The target is a YbaB/EbfC family nucleoid-associated protein from Saccharopolyspora.

Target sequence: MSSMDEIELVLEEIEQKLTVAKERGQSLVSERITEALDGDLGAIVVNGYGQLVDITLERANLRYTNESALGQQIVQTLQRAEERATAVQQQAQNSWR

Starting minibinder sequence: MSERREEAAERFVERILEFAREHPEPVSEYLKRGFEEELLAGRLDSPEGVFRALERAEREAAR

Backbone model:
Amino acid sequence: MSSMDEIELVLEEIEQKLTVAKERGQSLVSERITEALDGDLGAIVVNGYGQLVDITLERANLRYTNESALGQQIVQTLQRAEERATAVQQQAQNSWR
Amino acid sequence: MSERREEAAERFVERILEFAREHPEPVSEYLKRGFEEELLAGRLDSPEGVFRALERAEREAAR
Repeated sequence: MSSMDEIELVLEEIEQKLTVAKERGQSLVSERITEALDGDLGAIVVNGYGQLVDITLERANLRYTNESALGQQIVQTLQRAEERATAVQQQAQNSWR
Repeated sequence: MSERREEAAERFVERILEFAREHPEPVSEYLKRGFEEELLAGRLDSPEGVFRALERAEREAAR
């Protein structure tokens, strides 16, 4: 087998690893992790990278909160969602062998 | 909460989403710091206080 054939095998292995990494990245971007705001105030959605995708509010329930409580709930809920995203990322990496 | 405050809460959420689109990393720590500063100052009791907390977070993220 020529040294050119050995180089081609290495390049094919590299291309395969890049394809898998791209597919994992696309899967993480498509992932949706939802955490509920306490008091039925709504929900926060992040993707598998922990990037914020959406925040929804239950308008009928906003009268039972105030600006301070809502702000704190958004931060705490976002932190929970980001922690779950980190776990999803780690599971994806660990399941890759 | 009056209809006006409900609309302010929805605008607040829209501003957070706009901020997040410009910062692809997780943003909760910047928001936490902005809110903590306004809370300690006793200003997180109005829609204006919530918007100031977000402006603080935006400045921290741009550094």

Every structure described here is computed, and every binding outcome is predicted from those structures rather than measured.

## Step 1: Leu39Arg

In your opinion, does Leu39Arg push the binder's predicted affinity up or down?

Prediction: Up. Leu39, in the binder's second helix, only grazes target Ser68 and Gln72, and arginine keeps just a faint contact with Gln72. The contacts do not explain the gain, though a charged side chain may suit this peripheral spot better than a hydrophobic one. This variant becomes the working design, on which the next step builds.

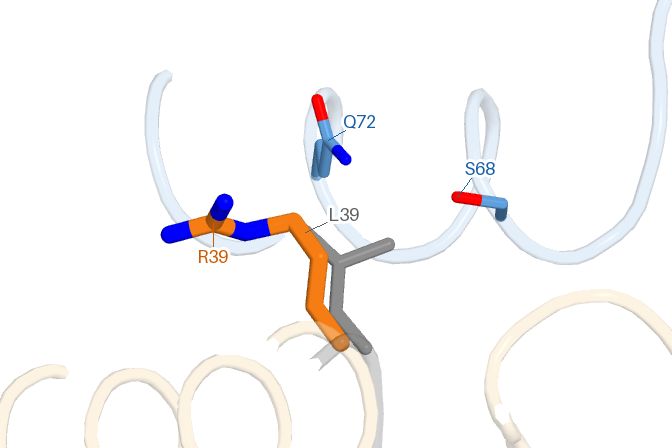
Leu39Arg near target Ser68 and Gln72, with the old side chain in gray, the new one in orange and target residues in blue. Here and below, any dashes link polar atoms that lie close in one sampled model; some don't hold up in repeat predictions, and the text doesn't count them.

## Step 2: Ser28Lys + Leu44Phe

Can you tell whether Ser28Lys + Leu44Phe compromises modelled binding?

Prediction: Yes, severely. Binder Ser28, in the second helix, lies against target Leu78 and Gln79 and hydrogen-bonds to Glu82, while binder Leu44, in a loop, rests on target Ser68. The double mutant cannot be placed reliably on the target. Either larger side chain could crowd its site, but their effects cannot be separated. Neither mutation is kept.

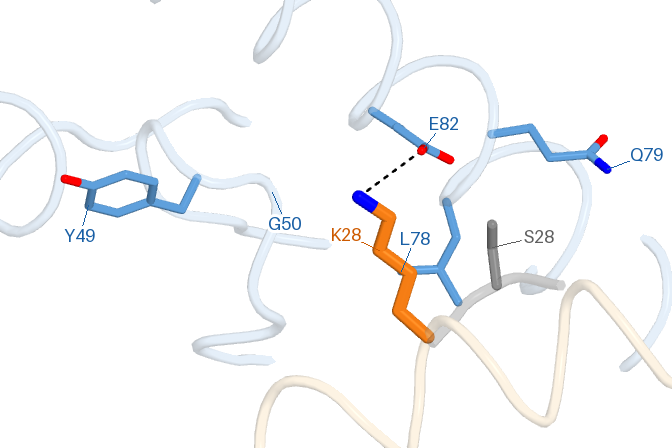
Ser28Lys beside target Leu78, Gln79 and Glu82.

## Step 3: Leu17Tyr

Is Leu17Tyr expected to be harmful or helpful?

Prediction: Very harmful, apparently. Leu17, in the binder's first helix, sits against target Leu52 and the strand residue Asp54. With tyrosine, no dependable arrangement of the complex emerges, perhaps because the long, rigid ring cannot fit where leucine does. Leu17 stays.

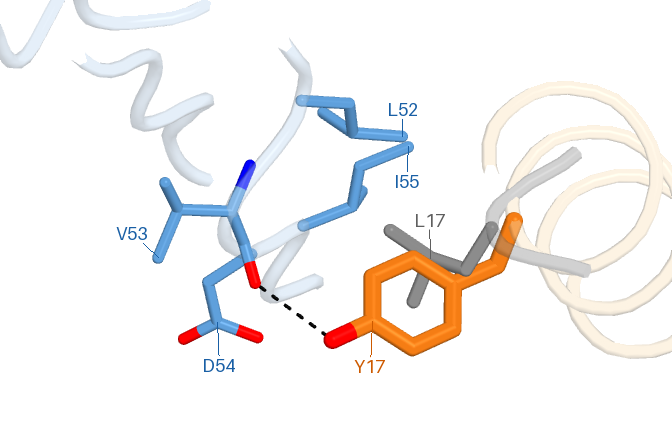
Leu17Tyr with target Leu52, Val53, Asp54 and Ile55.

## Step 4: Leu31Trp

Statement: Leu31Trp would impair predicted recognition of the target. True?

Prediction: True, and by a wide margin. Leu31, in the binder's second helix, only brushes target Val75 and Leu78, yet tryptophan leaves the binder's position uncertain. Light contact need not mean spare room, and the bulky indole may collide with the target or disturb the binder's own core. The mutation is dropped.

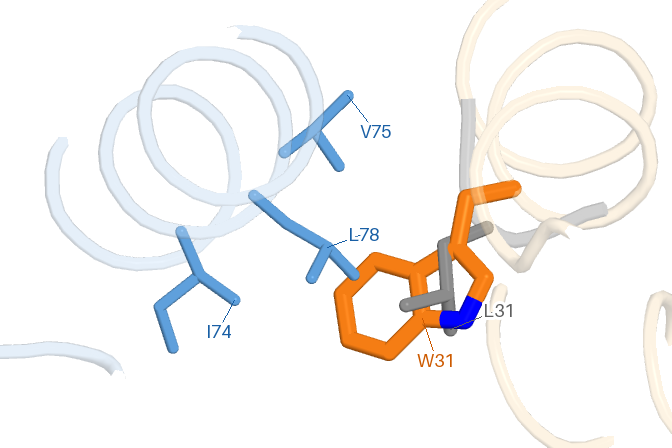
Leu31Trp laid onto the earlier design's pose, near target Ile74, Val75 and Leu78.

## Step 5: Ile16Leu + Lys32Arg

Which way do you think Ile16Leu + Lys32Arg moves the computed affinity?

Prediction: Up. In the binder's first helix, Ile16 touches target Ile55 and Ile74; leucine keeps Ile55 and exchanges Ile74 for Leu52. In the second helix, Arg32 leans on target Val75 just as lysine does, and binder Leu31 now settles against that valine too. Leucine's different branching may fit this hydrophobic patch better, but this step alone cannot credit either mutation. Both enter the working design.

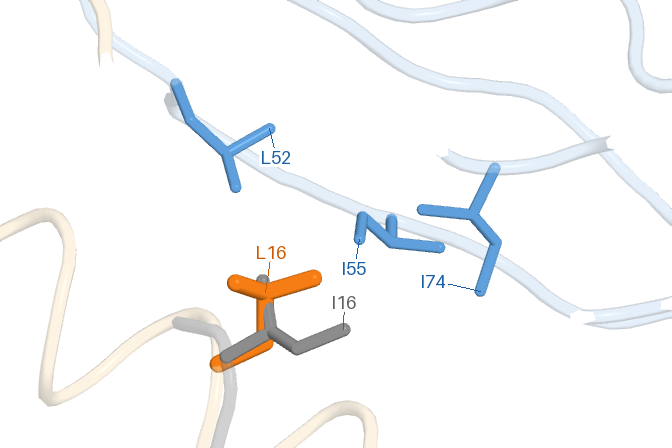
Ile16Leu among target Leu52, Ile55 and Ile74.

## Step 6: Ala20Ile

Does Ala20Ile compromise predicted binding?

Prediction: Yes, greatly. Ala20, in the binder's first helix, sets its methyl group against target Leu52. The isoleucine variant has no convincing placement, which suggests that the gap is too narrow for a branched side chain. Alanine remains.

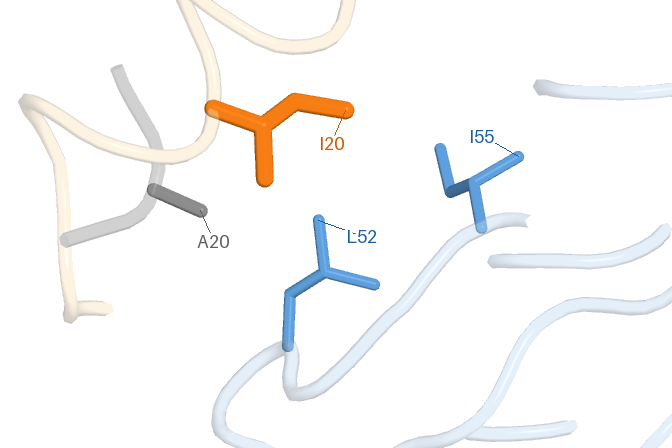
Ala20Ile next to target Leu52 and Ile55.

## Step 7: Pro26Gly

Is Pro26Gly harmful or helpful to modelled binding?

Prediction: Helpful, apparently. Pro26, in the loop before the binder's second helix, touches target Gly50 and Glu82, whereas glycine makes no lasting contact. Binder Val27 and Ser28 also lose their backbone hydrogen bonds to target Glu82, and Ser28 draws away from target Gln79. These losses do not explain an improvement, although a more flexible loop might let the helices seat more comfortably. Gly26 is carried forward.

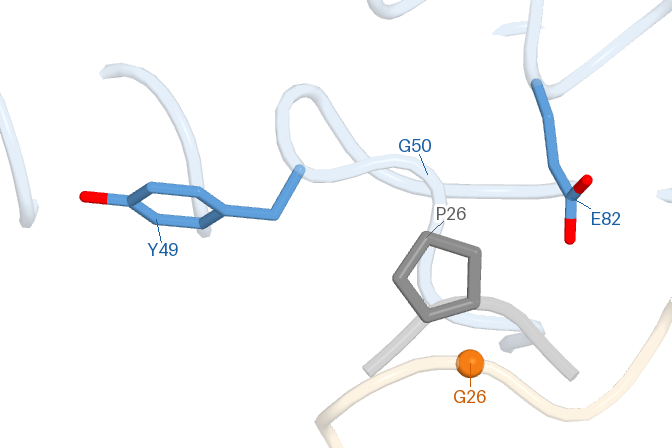
Pro26Gly near target Tyr49, Gly50 and Glu82.

## Step 8: Phe35Tyr

Statement: Phe35Tyr would impair recognition of the target in the model. True?

Prediction: True, markedly so. Phe35, in the binder's second helix, lies over target Gly71, where the absence of a side chain lets a ring approach the target helix. Tyrosine keeps that contact, while binder Leu44 loses target Ser68 and binder Pro47 meets target Glu67. The added hydroxyl may be costly to bury or may shift the neighbouring loop. Phe35 is retained.

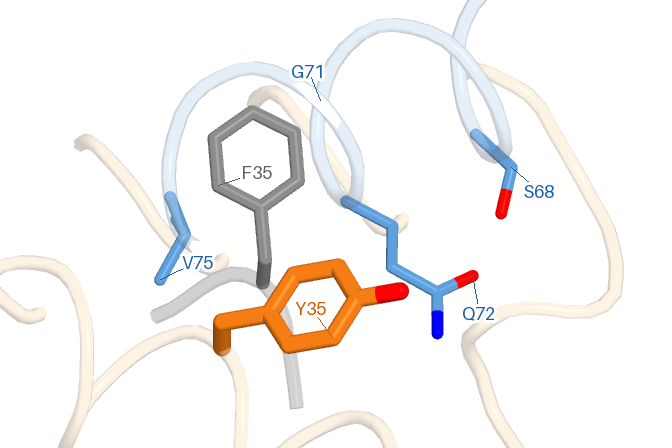
Phe35Tyr with target Ser68, Gly71, Gln72 and Val75.

## Step 9: Glu10Tyr

Would you say Glu10Tyr raises or lowers the expected affinity?

Prediction: It lowers it. Glu10, in the binder's first helix, forms a salt bridge with target Arg59. Tyrosine instead touches target Leu57, Arg59 and Leu62 and hydrogen-bonds to the Leu57 backbone. Further contacts appear elsewhere, though binder Glu6 no longer rests against Arg59. The charge pair seems to be worth more than the added surface, and Glu10 stays.

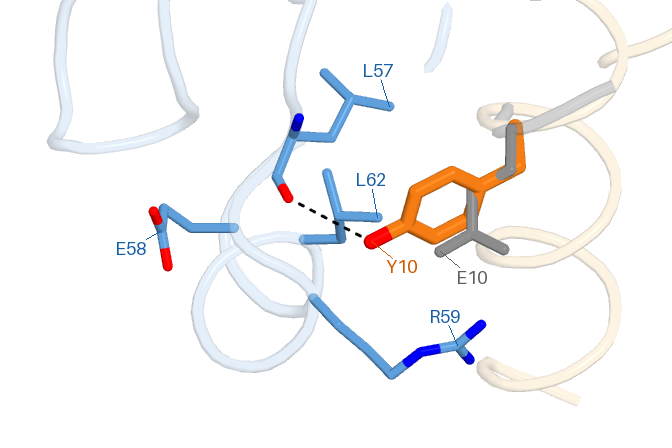
Glu10Tyr beside target Leu57, Arg59 and Leu62.

## Step 10: Ser46Lys

Can you tell if Ser46Lys compromises computed binding?

Prediction: Yes, badly. Ser46, in a binder loop, skims target Glu67. Lysine might be expected to pair with that glutamate, but it finds no stable partner on the target, and the one contact gained is between binder Phe35 and target Val75. The contacts leave so large a loss unexplained; serine may help start the binder's third helix. The working design is unchanged.

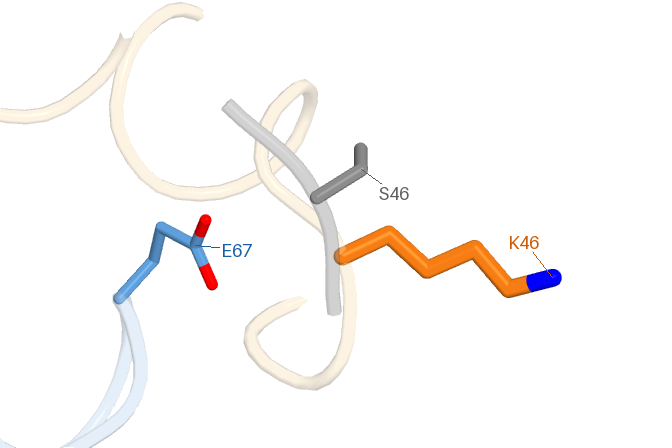
Ser46Lys near target Glu67.

## Step 11: Phe35Gln

Is Phe35Gln predicted to harm or to help?

Prediction: To harm, and considerably. Where binder Phe35 covers target Gly71, glutamine hydrogen-bonds to that glycine's backbone and touches target Val75. As with tyrosine, binder Leu44 leaves target Ser68 and binder Pro47 reaches target Glu67. A new hydrogen bond appears to be a poor substitute for a flat, nonpolar ring here. The mutation is set aside.

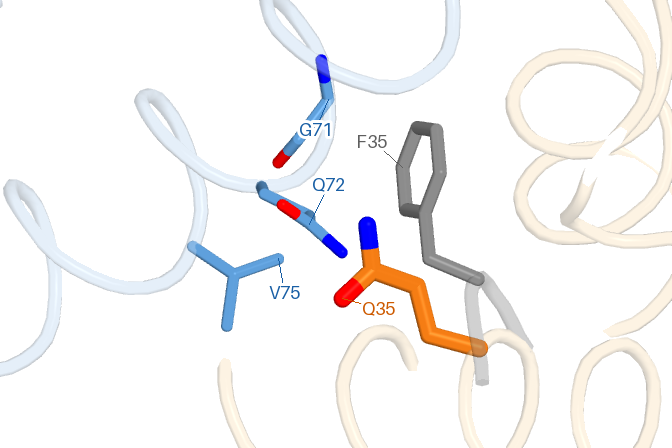
Phe35Gln with target Gly71, Gln72 and Val75.

## Step 12: Leu16Ile

Statement: Leu16Ile would impair modelled recognition of the target. True?

Prediction: True, and the loss is large. Restoring isoleucine keeps the contact with target Ile55 but trades target Leu52 for Ile74 again. Other contacts shift as well: binder Phe12 gains target Gly71, for example, and binder Leu44 loses target Ser68. Because binder Arg32 is still present, this step isolates position 16 and shows that shape matters even between isomers. Leucine's greater readiness to form a helix may contribute. Leu16 is kept.

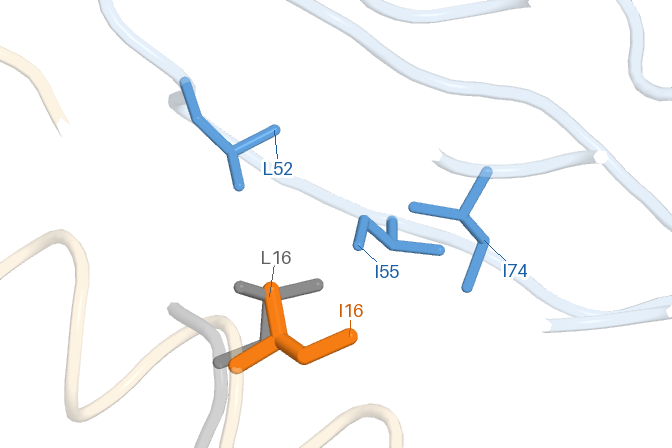
Leu16Ile among target Leu52, Ile55 and Ile74.

## Step 13: Ala20Ser

In your view, does Ala20Ser send the predicted affinity up or down?

Prediction: Far down. Serine touches target Leu52 just as binder Ala20 does, so the contacts alone give no reason. A hydroxyl pressed against leucine probably gives up water without gaining a partner. Together with the isoleucine result, this suggests that position 20 needs to be both small and nonpolar. Ala20 stays.

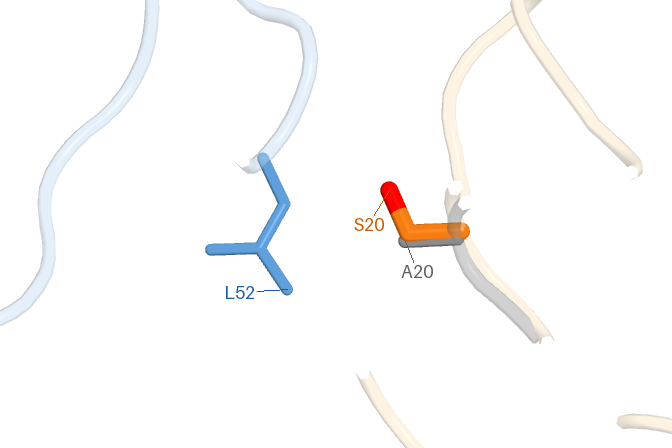
Ala20Ser next to target Leu52.

## Step 14: Phe35Trp

Does Phe35Trp compromise binding in the model?

Prediction: Yes, heavily. Tryptophan preserves binder Phe35's contact with target Gly71 and extends to target Gln72, but the extra reach brings no benefit. Tyrosine, glutamine and tryptophan all change the shape and introduce a polar group, so the site seems to prefer a plain hydrocarbon ring. Phenylalanine remains in the working design.

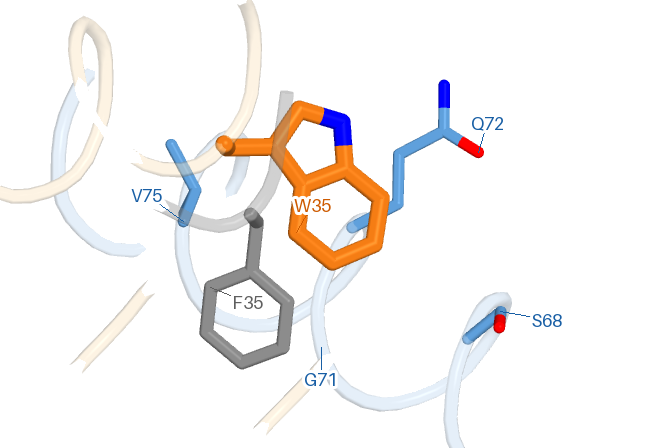
Phe35Trp with target Ser68, Gly71, Gln72 and Val75.

## Step 15: Leu44Glu

Is Leu44Glu harmful or helpful to predicted binding?

Prediction: Harmful, apparently. Glutamate in this binder loop rests on target Ser68 as leucine does, while binder Phe35 gains target Val75 and binder Pro47 gains target Glu67. With no contact lost, the cause may be chemical: a negative charge replaces a nonpolar side chain not far from the target's acidic Glu67. Leu44 is retained.

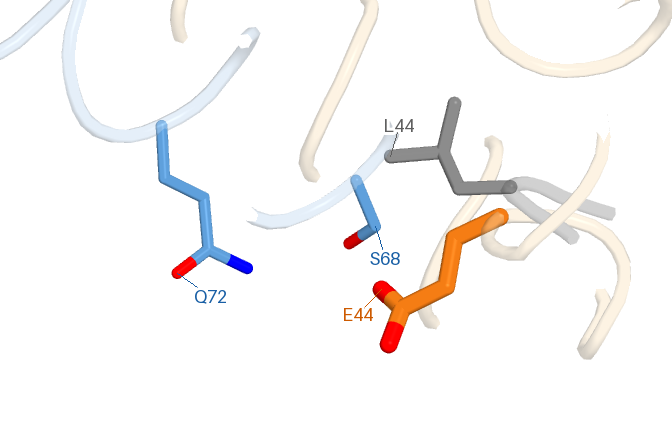
Leu44Glu near target Ser68 and Gln72.

## Step 16: Val13Tyr

Statement: Val13Tyr would impair computed recognition of the target. True?

Prediction: True, drastically. Val13, in the binder's first helix, nestles against the target strand residues Ile55 and Leu57. Tyrosine yields no trustworthy model of the complex. A space that suits compact valine probably cannot take a large ring without forcing the helix away. The mutation is not adopted.

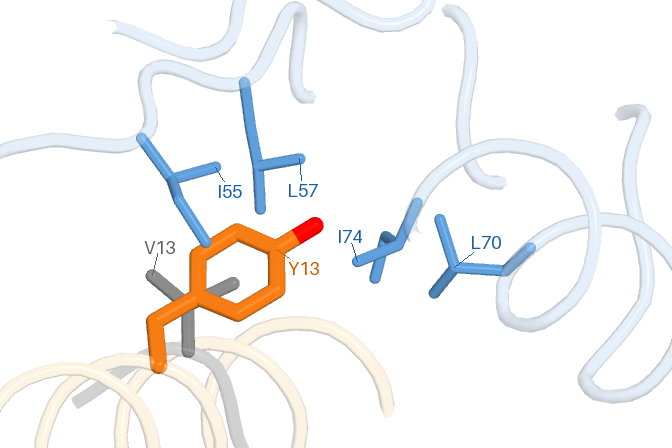
Val13Tyr among target Ile55, Leu57, Leu70 and Ile74.

## Step 17: Pro24Leu + Phe35Leu

Do you expect Pro24Leu + Phe35Leu to push the modelled affinity up or down?

Prediction: Sharply down. Binder Pro24, in a loop, makes a backbone hydrogen bond to target Gln51, and binder Phe35 covers target Gly71. With both replaced, it is unclear how the binder would sit. The result agrees with the other substitutions of Phe35, but losing proline's rigidity could also be responsible. Neither mutation goes forward.

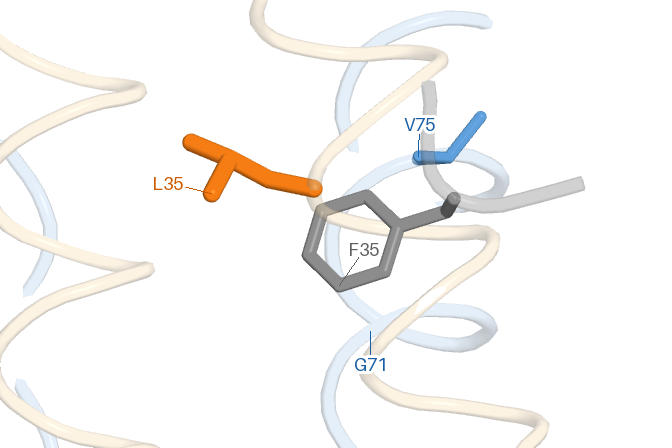
Phe35Leu laid onto the earlier design's pose, beside target Gly71 and Val75.

## Step 18: Leu17Asp

Can you say whether Leu17Asp compromises expected binding?

Prediction: Yes, by a lot. Binder Leu17 lies against target Leu52 and Asp54, whereas the aspartate variant finds no well-defined position. Aspartate removes hydrophobic surface and may repel Asp54. Since tyrosine also fares poorly, a medium-sized aliphatic side chain seems the best match. Leucine stays.

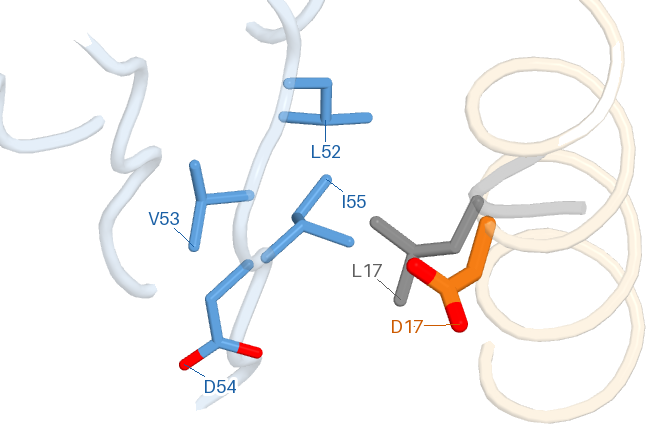
Leu17Asp with target Leu52, Val53, Asp54 and Ile55.

## Step 19: Val50Leu

Is Val50Leu harmful or helpful to computed binding?

Prediction: Helpful, apparently. At this position in the binder's third helix, valine and leucine both touch target Glu67. The differences lie elsewhere: the backbone of binder Met1 gains hydrogen bonds to the backbones of target Leu62, Arg63 and Thr65, while binder Phe12 loses target Ile74. The longer side chain may adjust how the binder's helices fit together, letting its amino terminus lie along the target loop. Leu50 joins the working design.

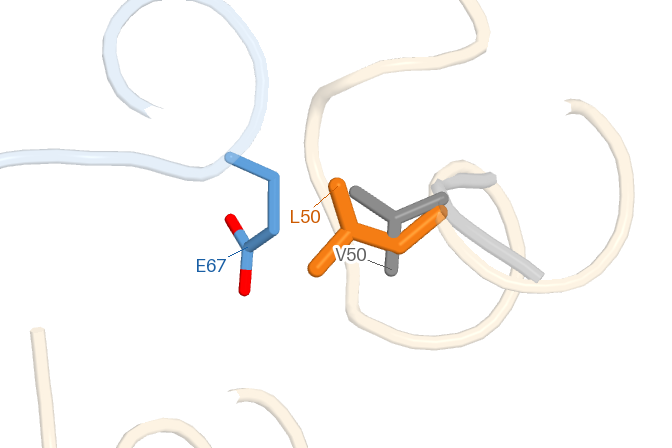
Val50Leu beside target Glu67.

## The resulting design

The best design of the series carries Ile16Leu + Pro26Gly + Lys32Arg + Leu39Arg + Val50Leu. It is predicted to bind far better than the starting design, and its interface is modelled with confidence.

Final sequence: MSERREEAAERFVERLLEFAREHPEGVSEYLRRGFEEERLAGRLDSPEGLFRALERAEREAAR

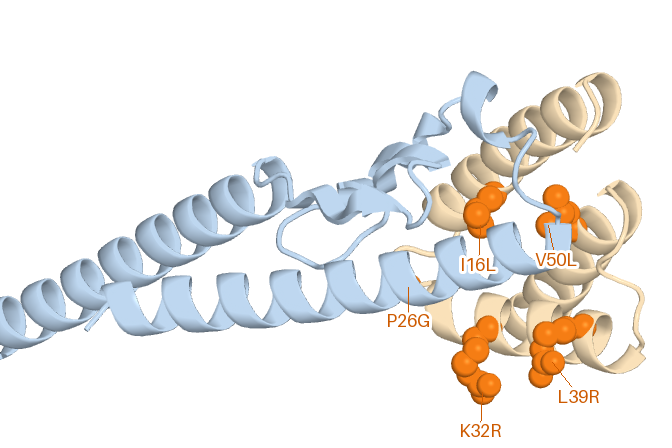
The whole final complex, with the target in pale blue, the binder in pale orange and the side chains that differ from the start as orange spheres.

## What this target wants

The predictions favor a closely fitted aliphatic face on the binder's first helix, set against target Leu52, Ile55 and Leu57. That means a compact valine at position 13, leucine rather than isoleucine at 16, leucine at 17 and a small, nonpolar alanine at 20. Earlier in that helix they favor complementary charge. Binder Glu10 pairs with target Arg59 and outperforms tyrosine. In the final model, binder Glu3, Glu6 and Glu7 also pair with Arg59, and binder Arg5 with target Glu67, though no step tests those positions.

Along the target helix, the predictions favor binder Phe35 over target Gly71 and Val75, a nonpolar Leu44 against target Ser68, and Leu50 beside target Glu67. Binder Ser28 hydrogen-bonds to target Glu82 and binder Arg32 touches target Val75, but neither is tested alone. At the binder's margins, Gly26, Arg39 and Ser46 are preferred despite making little or no contact with the target.

The changes to avoid, on these predictions, are added bulk at binder positions 13, 17, 20 and 31, polar or charged groups at 17, 20, 35 and 44, and lysine at 46. Extra contacts alone are a poor guide here, since predicted binding seems to depend more on matching the size, shape and polarity of each site.